Side-chain changes in a minibinder against a Magnetobacterium single-stranded DNA-binding protein

The binder covers a patch of β-strands on the single-stranded DNA-binding protein of Magnetobacterium, together with a neighbouring loop and the start of the C-terminal tail. It is a helical protein of 75 residues that meets this surface mainly through its first two helices. All structures and effects described here are predictions from a model, and none has been checked by experiment.

Target sequence: MYNRVTLAGYITHPPDFRLVDDDKSVVTLRLAVNSFEEVLFIDVVAFDKQAESCHKYLDKGSPILVEGRLKESTWEYEGQKKTKVQCIASKVVFLPRSGAKPELEEPF

Starting binder sequence: MSDERAIRQLRFARNMFLAARRLYEESGGEEITEELFRSFKAMVKRYARELVRRVKDPSPEALELYRELLEEVDQ

A model of the two together, with the target as the first chain:
Amino acid sequence: MYNRVTLAGYITHPPDFRLVDDDKSVVTLRLAVNSFEEVLFIDVVAFDKQAESCHKYLDKGSPILVEGRLKESTWEYEGQKKTKVQCIASKVVFLPRSGAKPELEEPF
Amino acid sequence: MSDERAIRQLRFARNMFLAARRLYEESGGEEITEELFRSFKAMVKRYARELVRRVKDPSPEALELYRELLEEVDQ
């Protein structure tokens, strides 16, 4: 029973921040992780104070270092089961920018 | 793996490493823990080595970036 992941990359879109109820908040970050000839795109989910900080300080192209766990989410869309793997962040580290614009590689 | 792609990824890895090191040193381990920084440092070394290994005939530029990164990580 061990589920830990460390990811480093750049977010591809502005943070998707939402209030869930009175005092709870969630952010979803779309993270691009260069992996040699490929690019991994994965959602990183953070809650409450971390979600608020991500919303306040991050934007498209922001570099981050993430520690968390993987979680499979399942839902139905148009009568079919859909599945994706998300990273539930325990820690999102906001890396300072180098002053040069990061290059975001898109698969298309 | 193309040489140009490896150079871009070496630069990204170096920039991220230097940013993480600066944050670690300046925050006294508050913003990024020693354990997380050590893990990230090891990953950067492994990733950089594999990037160069995957290039059939690496250019002098790619090799120079690789050596610079290893030196910075080993400081």
């Amino acid at each position: 029973m061990y589920n830990r992941v460390t990811l480093a990359g750049y977010i591809t879109h502005p943070p998707d921040f939402r209030l869930v109820d009175d005092d709870k908040s969630v952010v979803t970050l779309r993270l691009a992780v260069n992996s040699f000839e490929e690019v991994l795109f994965i959602d990183v989910v953070a809650f409450d104070k971390q979600a608020e900080s991500c919303h306040k300080y991050l934007d498209k192209g922001s570099p981050i270092l993430v520690e968390g766990r993987l979680k499979e989410s399942t839902w139905e869309y148009e009568g079919q089961k859909k599945t994706k793997v998300q990273c539930i962040a325990s820690k999102v580290v906001f890396l300072p920018r180098s002053g040069a614009k990061p290059e975001l590689e898109e698969p298309f | 793996m193309s040489d140009e792609r490896a150079i871009r990824q070496l630069r990204f890895a170096r920039n991220m490493f230097l940013a993480a090191r600066r944050l670690y040193e300046e925050s006294g381990g508050e913003e990024i823990t020693e354990e997380l920084f050590r893990s990230f440092k090891a990953m950067v070394k492994r990733y950089a080595r594999e990037l160069v290994r995957r290039v059939k005939d690496p250019s002098p530029e790619a090799l120079e970036l690789y050596r610079e990164l290893l030196e910075e990580v080993d400081q």

Changes always refer to the binder. Each variant is built on and compared with the baseline, the best design up to that point, which is initially the starting sequence.

The first variant is A20E+R22L+I32V. In helix 1, A20 grazes target L95 and R22 rests on target P96, while I32, in the following loop, lies against target V93. The variant is predicted to bind much worse and is set aside. No reliable bound arrangement emerges. A new charge beside a leucine and a shorter side chain at target V93 could both disturb nonpolar contact, but the three effects cannot be separated.

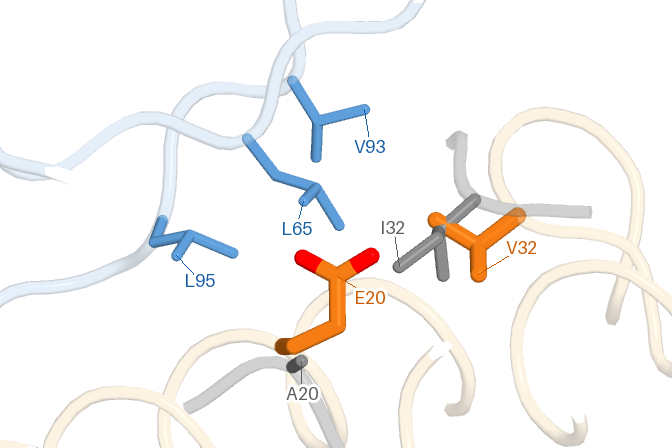
I32V and A20E, laid onto the earlier design's pose near target L65, V93 and L95, with old side chains gray, new ones orange and target residues blue. Each close-up shows one of several predicted models, with close polar atoms joined by dashes; the text counts only contacts that most of the models share.

M1N+A19V alters the N-terminal methionine, which touches target F36 and E37, and a helix 1 alanine that sits against target P96. Predicted binding is far weaker, and the model cannot place the binder with confidence. Asparagine offers less nonpolar surface than methionine, and β-branched valine suits a helix less well than alanine, so either could be responsible.

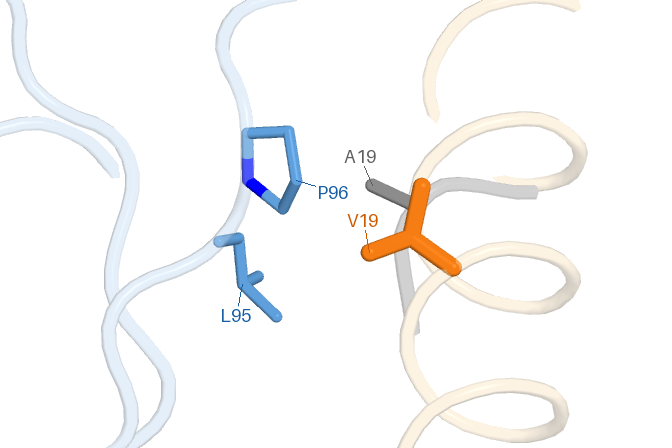
A19V beside target L95 and P96.

L51A shortens a helix 2 leucine that is one of several binder side chains around target F36. This single change is predicted to be severely damaging, leaving no dependable model of the complex. Alanine probably cannot reach the aromatic ring, and it may also leave a gap among the binder's own helices.

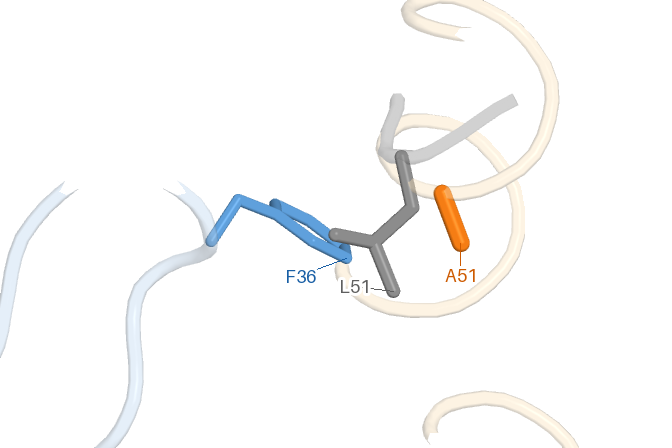
L51A next to target F36.

F12N+M16F+L36K spans both interface helices. F12 contacts P102 and E103 in the target's tail, M16 lies across target A8, G9 and Y10, and L36 meets target L65 and E67. The combination is predicted to bind much worse, and its position on the target is uncertain. A rigid ring may fit poorly where methionine lay, and lysine brings a charge close to target L65, although neither explanation is tested alone.

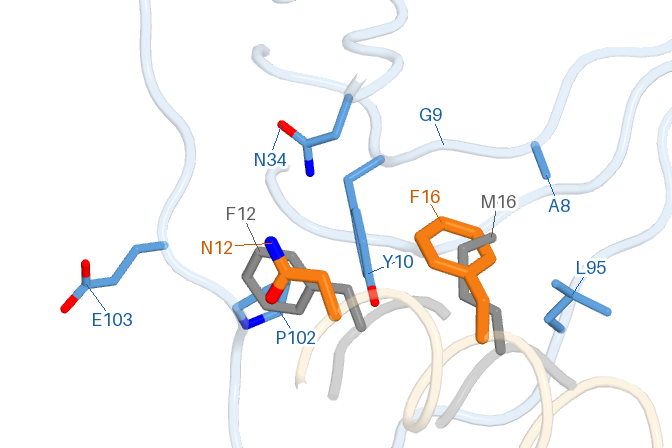
M16F and F12N with target A8, G9, Y10, P102 and E103.

In E30Q+E31Y+E50F, three glutamates are replaced. The loop residues E30 and E31 lightly touch target K91, E31 also brushes target V93, and E50 in helix 2 leans on target F36. Predicted binding is weaker, so the starting design remains the baseline. Y31 does settle against target K91 and V93, with hydrogen bonds to K91 and the backbone of F94, and F50 reaches target F36 and E37. However, binder M1 leaves target F36 and E37, and binder R5 loses its hydrogen bond to the target F36 backbone. These losses, or the removal of negative charge near target K91, may outweigh the gains.

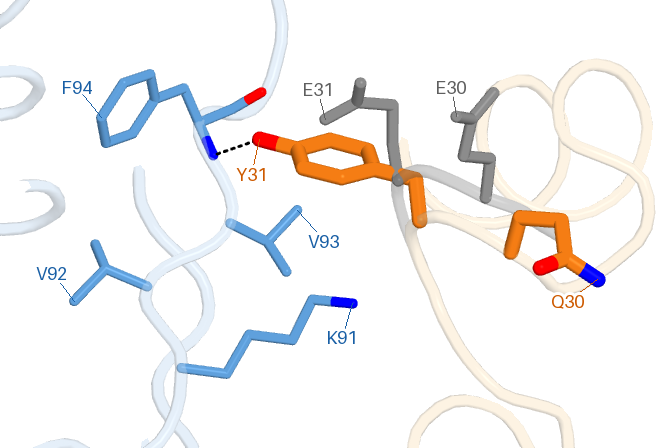
E31Y and E30Q near target K91, V93 and F94.

R5L+A20T+L36I changes a helix 1 arginine that hydrogen-bonds to the backbone of target F36 and touches target E37, along with the residues facing target L95 (A20) and target L65 and E67 (L36). It is predicted to be highly damaging and yields no credible complex. Leucine cannot supply the arginine's hydrogen bond or its positive charge beside an acidic loop, which may account for part of the loss.

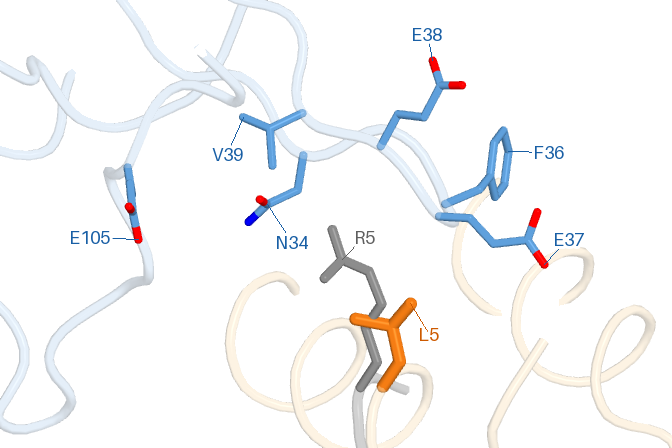
R5L beside target F36, E37 and E38.

F12M replaces the helix 1 phenylalanine that contacts target P102 and E103. The variant is predicted to bind better and becomes the baseline. M12 lies against target Y10 instead of the tail. The flexible methionine plausibly gains by fitting against a residue of the folded sheet, a steadier partner than an acidic tail that is likely to be mobile.

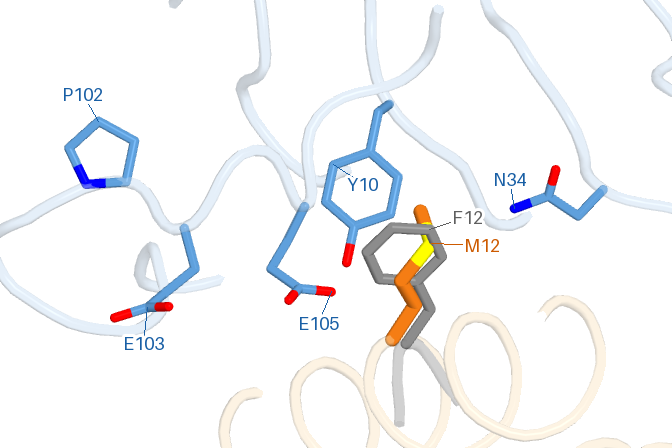
F12M with target Y10, P102 and E103.

Q9L+N15T alters two more helix 1 positions. In the baseline, Q9 touches target N34 and F36 and hydrogen-bonds to the F36 backbone, while N15 only skims target S98. The pair is predicted to be advantageous, and both changes are carried forward. L9 keeps the contacts with target N34 and F36 without the hydrogen bond, and T15 remains peripheral. Binder Y47 now touches target S35 and shifts its hydrogen bond from the backbone of target F36 to that of S35. Leucine may provide a better nonpolar fit against this loop, though a contribution from T15 cannot be excluded.

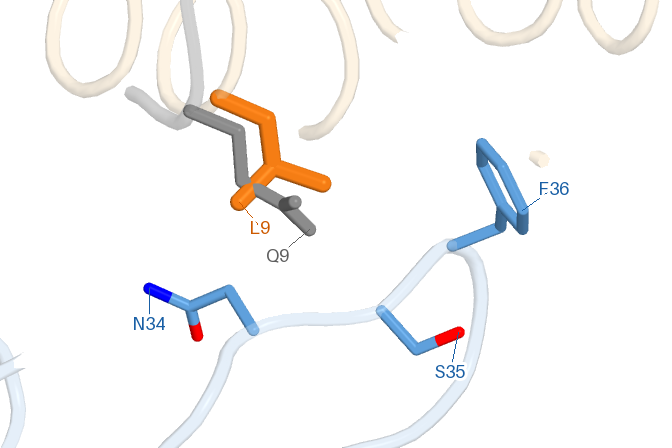
Q9L against target N34, S35 and F36.

E25R+E72L changes glutamates in helices 1 and 3, neither of which has a stable contact with the target. Predicted binding is essentially unchanged, and the baseline stays. The new side chains also remain off the interface. A salt bridge appears between binder R54 and target E37 but brings no evident benefit.

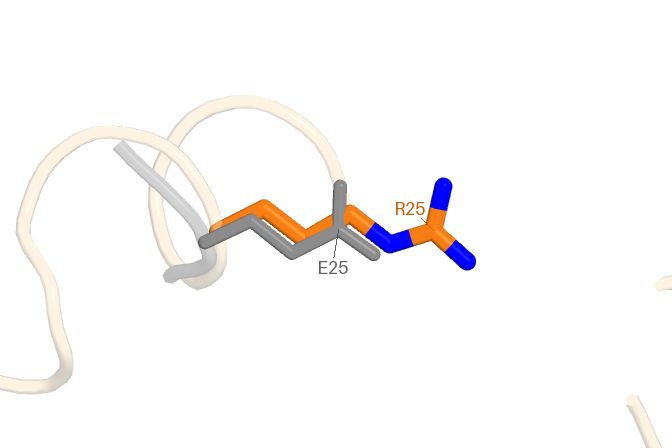
E25R, with no target residue close enough to be drawn.

A13S adds a hydroxyl at a helix 1 position that makes no lasting contact with the target. The change is predicted to be tolerated, with no gain, and is not adopted here. S13 likewise stays clear of the target, consistent with its neutral effect.

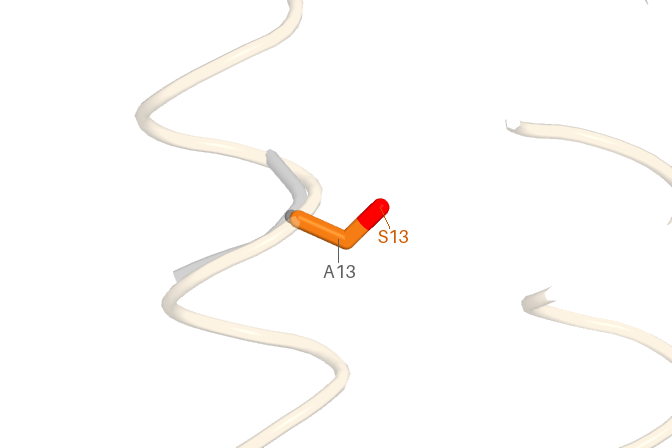
A13S, with no target residue near enough to be shown.

M16I+L36F+Y47I involves three interface residues. M16 covers target A8, G9, Y10 and L95, L36 touches target L65 and E67, and Y47 lies along target S35 and F36, hydrogen-bonded to the S35 backbone. The variant is predicted to bind far worse, with no well-defined placement. All three replacements are hydrophobic, which suggests that shape matters as well as nonpolar character. Isoleucine also lacks the hydroxyl of Y47.

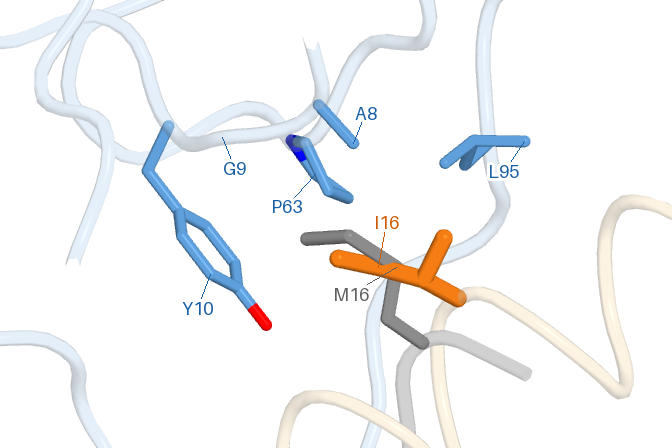
M16I near target A8, G9, Y10, P63 and L95.

F40P replaces the helix 2 phenylalanine that rests on target A8 and L65. Predicted binding is much weaker, and the model finds no convincing complex. Proline both removes the large ring and interrupts the helix's backbone hydrogen bonding, so the loss may reflect damage to the fold as much as to the contact.

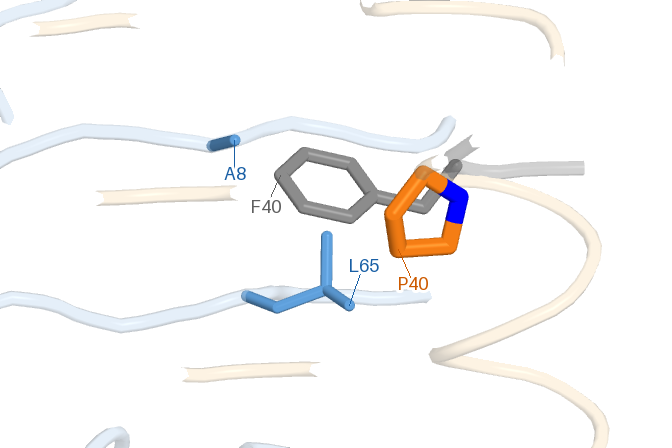
F40P, laid onto the earlier design's pose, with target A8 and L65.

In T15V+L36T+R54P, the original residues make a marginal contact with target S98 (T15), meet target L65 and E67 (L36), and flank target F36 (R54). The set is predicted to be strongly damaging, and the binding mode is unresolved. Proline could distort helix 2 near target F36, while threonine is a smaller, more polar partner for target L65.

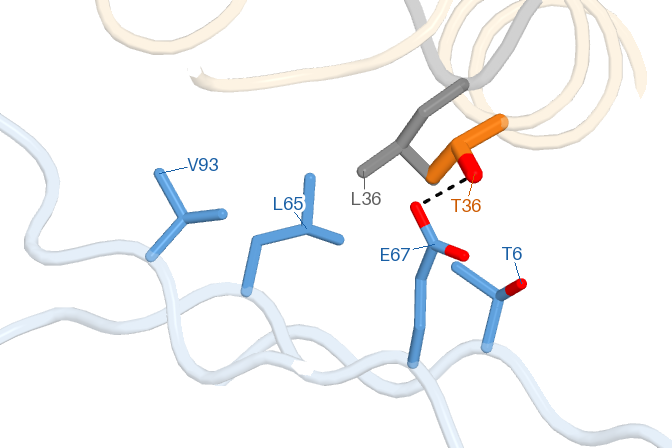
L36T with target T6, L65, E67 and V93.

A13S+S39T+V52I combines the earlier serine change in helix 1 with two changes in helix 2. None of the original residues is in steady contact with the target. This variant is predicted to bind better, and all three changes enter the baseline. T39 just reaches target T6, S13 and I52 stay off the interface, and binder M16 trades target L95 for P63. Since A13S was neutral alone, the helix 2 changes are the likelier source, perhaps by adjusting how the helices sit together. The contacts do not clearly explain the gain.

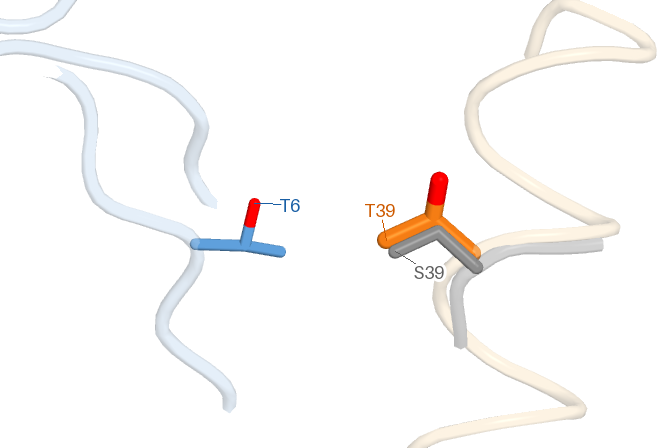
S39T beside target T6.

L9R+A19L enlarges two helix 1 residues, L9 against target N34 and A19 against target P96. The pair is predicted to bind worse and is dropped. R9 keeps the contact with target N34 and hydrogen-bonds to the backbone of target S35 and F36, while L19 reaches target P63 as well as P96. Binder R5, however, loses its own bond to the target F36 backbone. The two arginines may compete for the loop, or the larger L19 may shift the helix.

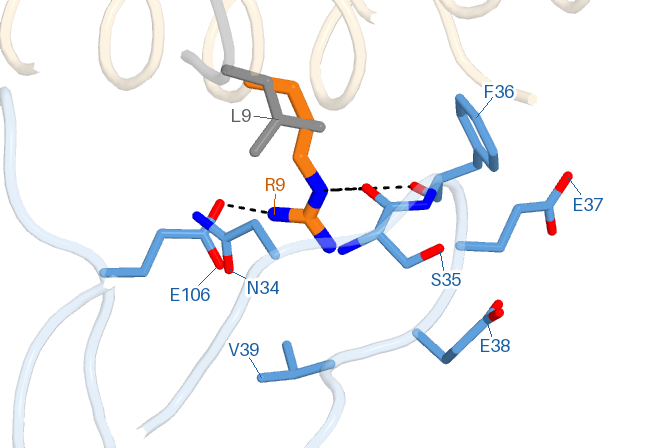
L9R near target N34, S35, F36 and E37.

R22M+S27T changes the later part of helix 1, where R22 grazes target P96 and R97 and S27 makes no consistent target contact. Predicted binding stays about level, so neither change is kept. M22 sits more fully on target P96, and T27 remains away from the target. The added contact may be too peripheral to matter.

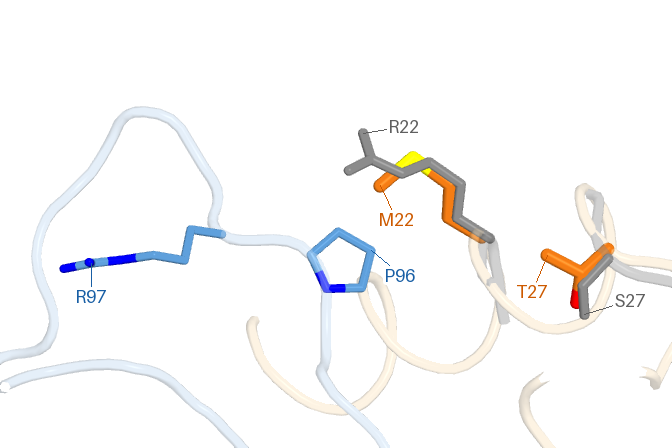
R22M and S27T, with target P96 and R97.

L23Q+E31Y+F40V alters L23 in helix 1, which lies on target P96, the loop residue E31, which brushes target K91 and V93, and F40 in helix 2, which spans target A8 and L65. Predicted binding is far weaker. Q23 exchanges the proline contact for a hydrogen bond to the target F94 backbone, and Y31 makes the same contacts as in its earlier variant. V40 retains target L65 but no longer reaches A8, and binder Y47 loses its bond to the target S35 backbone. The new hydrogen bonds apparently fail to compensate for lost nonpolar packing, although no one change can be blamed.

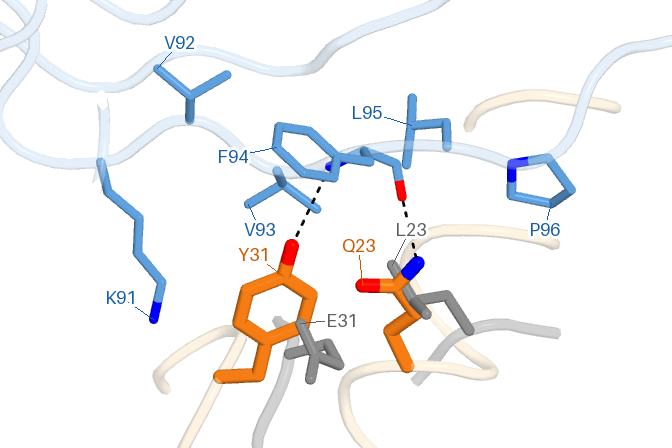
E31Y and L23Q with target K91, V93, F94 and P96.

R22M is next made alone, replacing the arginine at the edge of target P96 and R97. It is predicted to be tolerated but no better, and the baseline is retained. M22 again rests on target P96, supporting the view that closer contact here adds little.

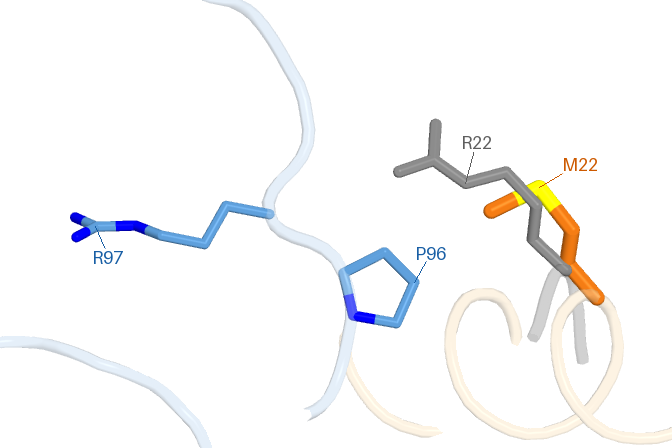
R22M beside target P96 and R97.

L36I+R54K makes two conservative changes in helix 2, where L36 contacts target L65 and R54 contacts target F36. The variant is predicted to bind worse and is not kept. I36 touches target L65 and E67, and K54 still meets target F36, so lost contacts do not explain the result. Isoleucine's branching or the absence of arginine's flat guanidinium group may give a poorer fit.

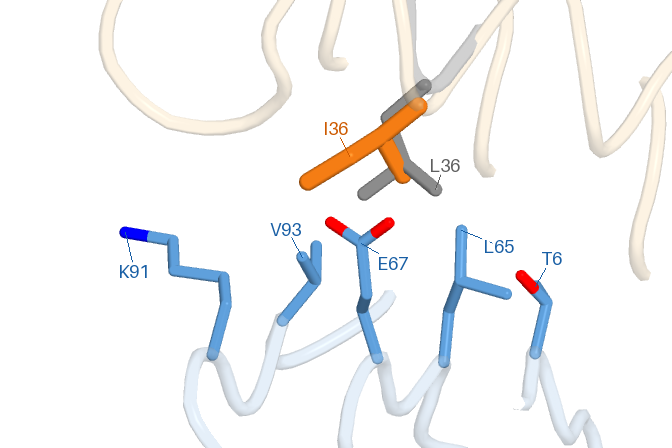
L36I with target L65, E67 and V93.

The best design overall carries Q9L+F12M+A13S+N15T+S39T+V52I. It is predicted to bind much better than the starting design, and its interface is modelled with confidence.

Final binder sequence: MSDERAIRLLRMSRTMFLAARRLYEESGGEEITEELFRTFKAMVKRYARELIRRVKDPSPEALELYRELLEEVDQ

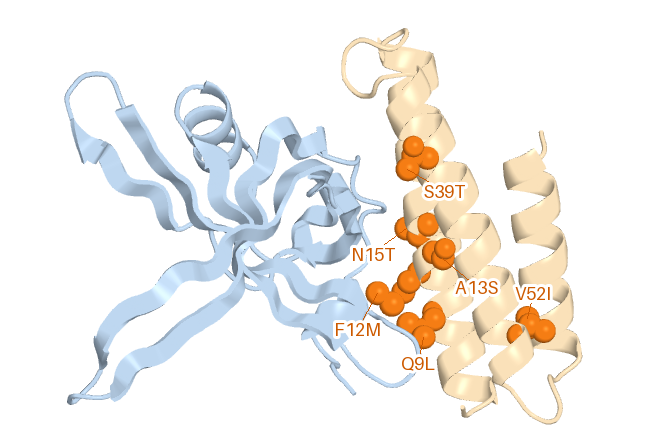
The final complex, with the target pale blue, the binder pale orange and side chains that differ from the start as orange spheres.

The predictions favor a binder that surrounds target F36 and covers the adjoining strands with well-fitted nonpolar side chains. Around that phenylalanine, binder L51 has the clearest support and is joined by M1, E50 and R54. Binder R5 and Y47 supply hydrogen bonds to the loop backbone, L9 lies against target N34, and R8 forms a salt bridge with target E106 in the tail.

On the strands, the model prefers methionine to phenylalanine at binder position 12, where it reaches target Y10. It also favors keeping flexible M16 over target A8, G9, Y10 and P63, a large ring at position 40 over target A8 and L65, and leucine at position 36 beside target L65, with binder M43 covering target T6. Small A19 and nonpolar L23 suit target P96, whereas position 22 accepts either arginine or methionine. Many of these preferences rest on combined changes and are less certain than those at positions 12 and 51.

The predictions argue against shortening the large nonpolar side chains at the interface, placing proline in helix 2, and adding contacts at the expense of the hydrogen bonds made by binder R5 and Y47. Extra contacts at the rim do not by themselves improve predicted binding.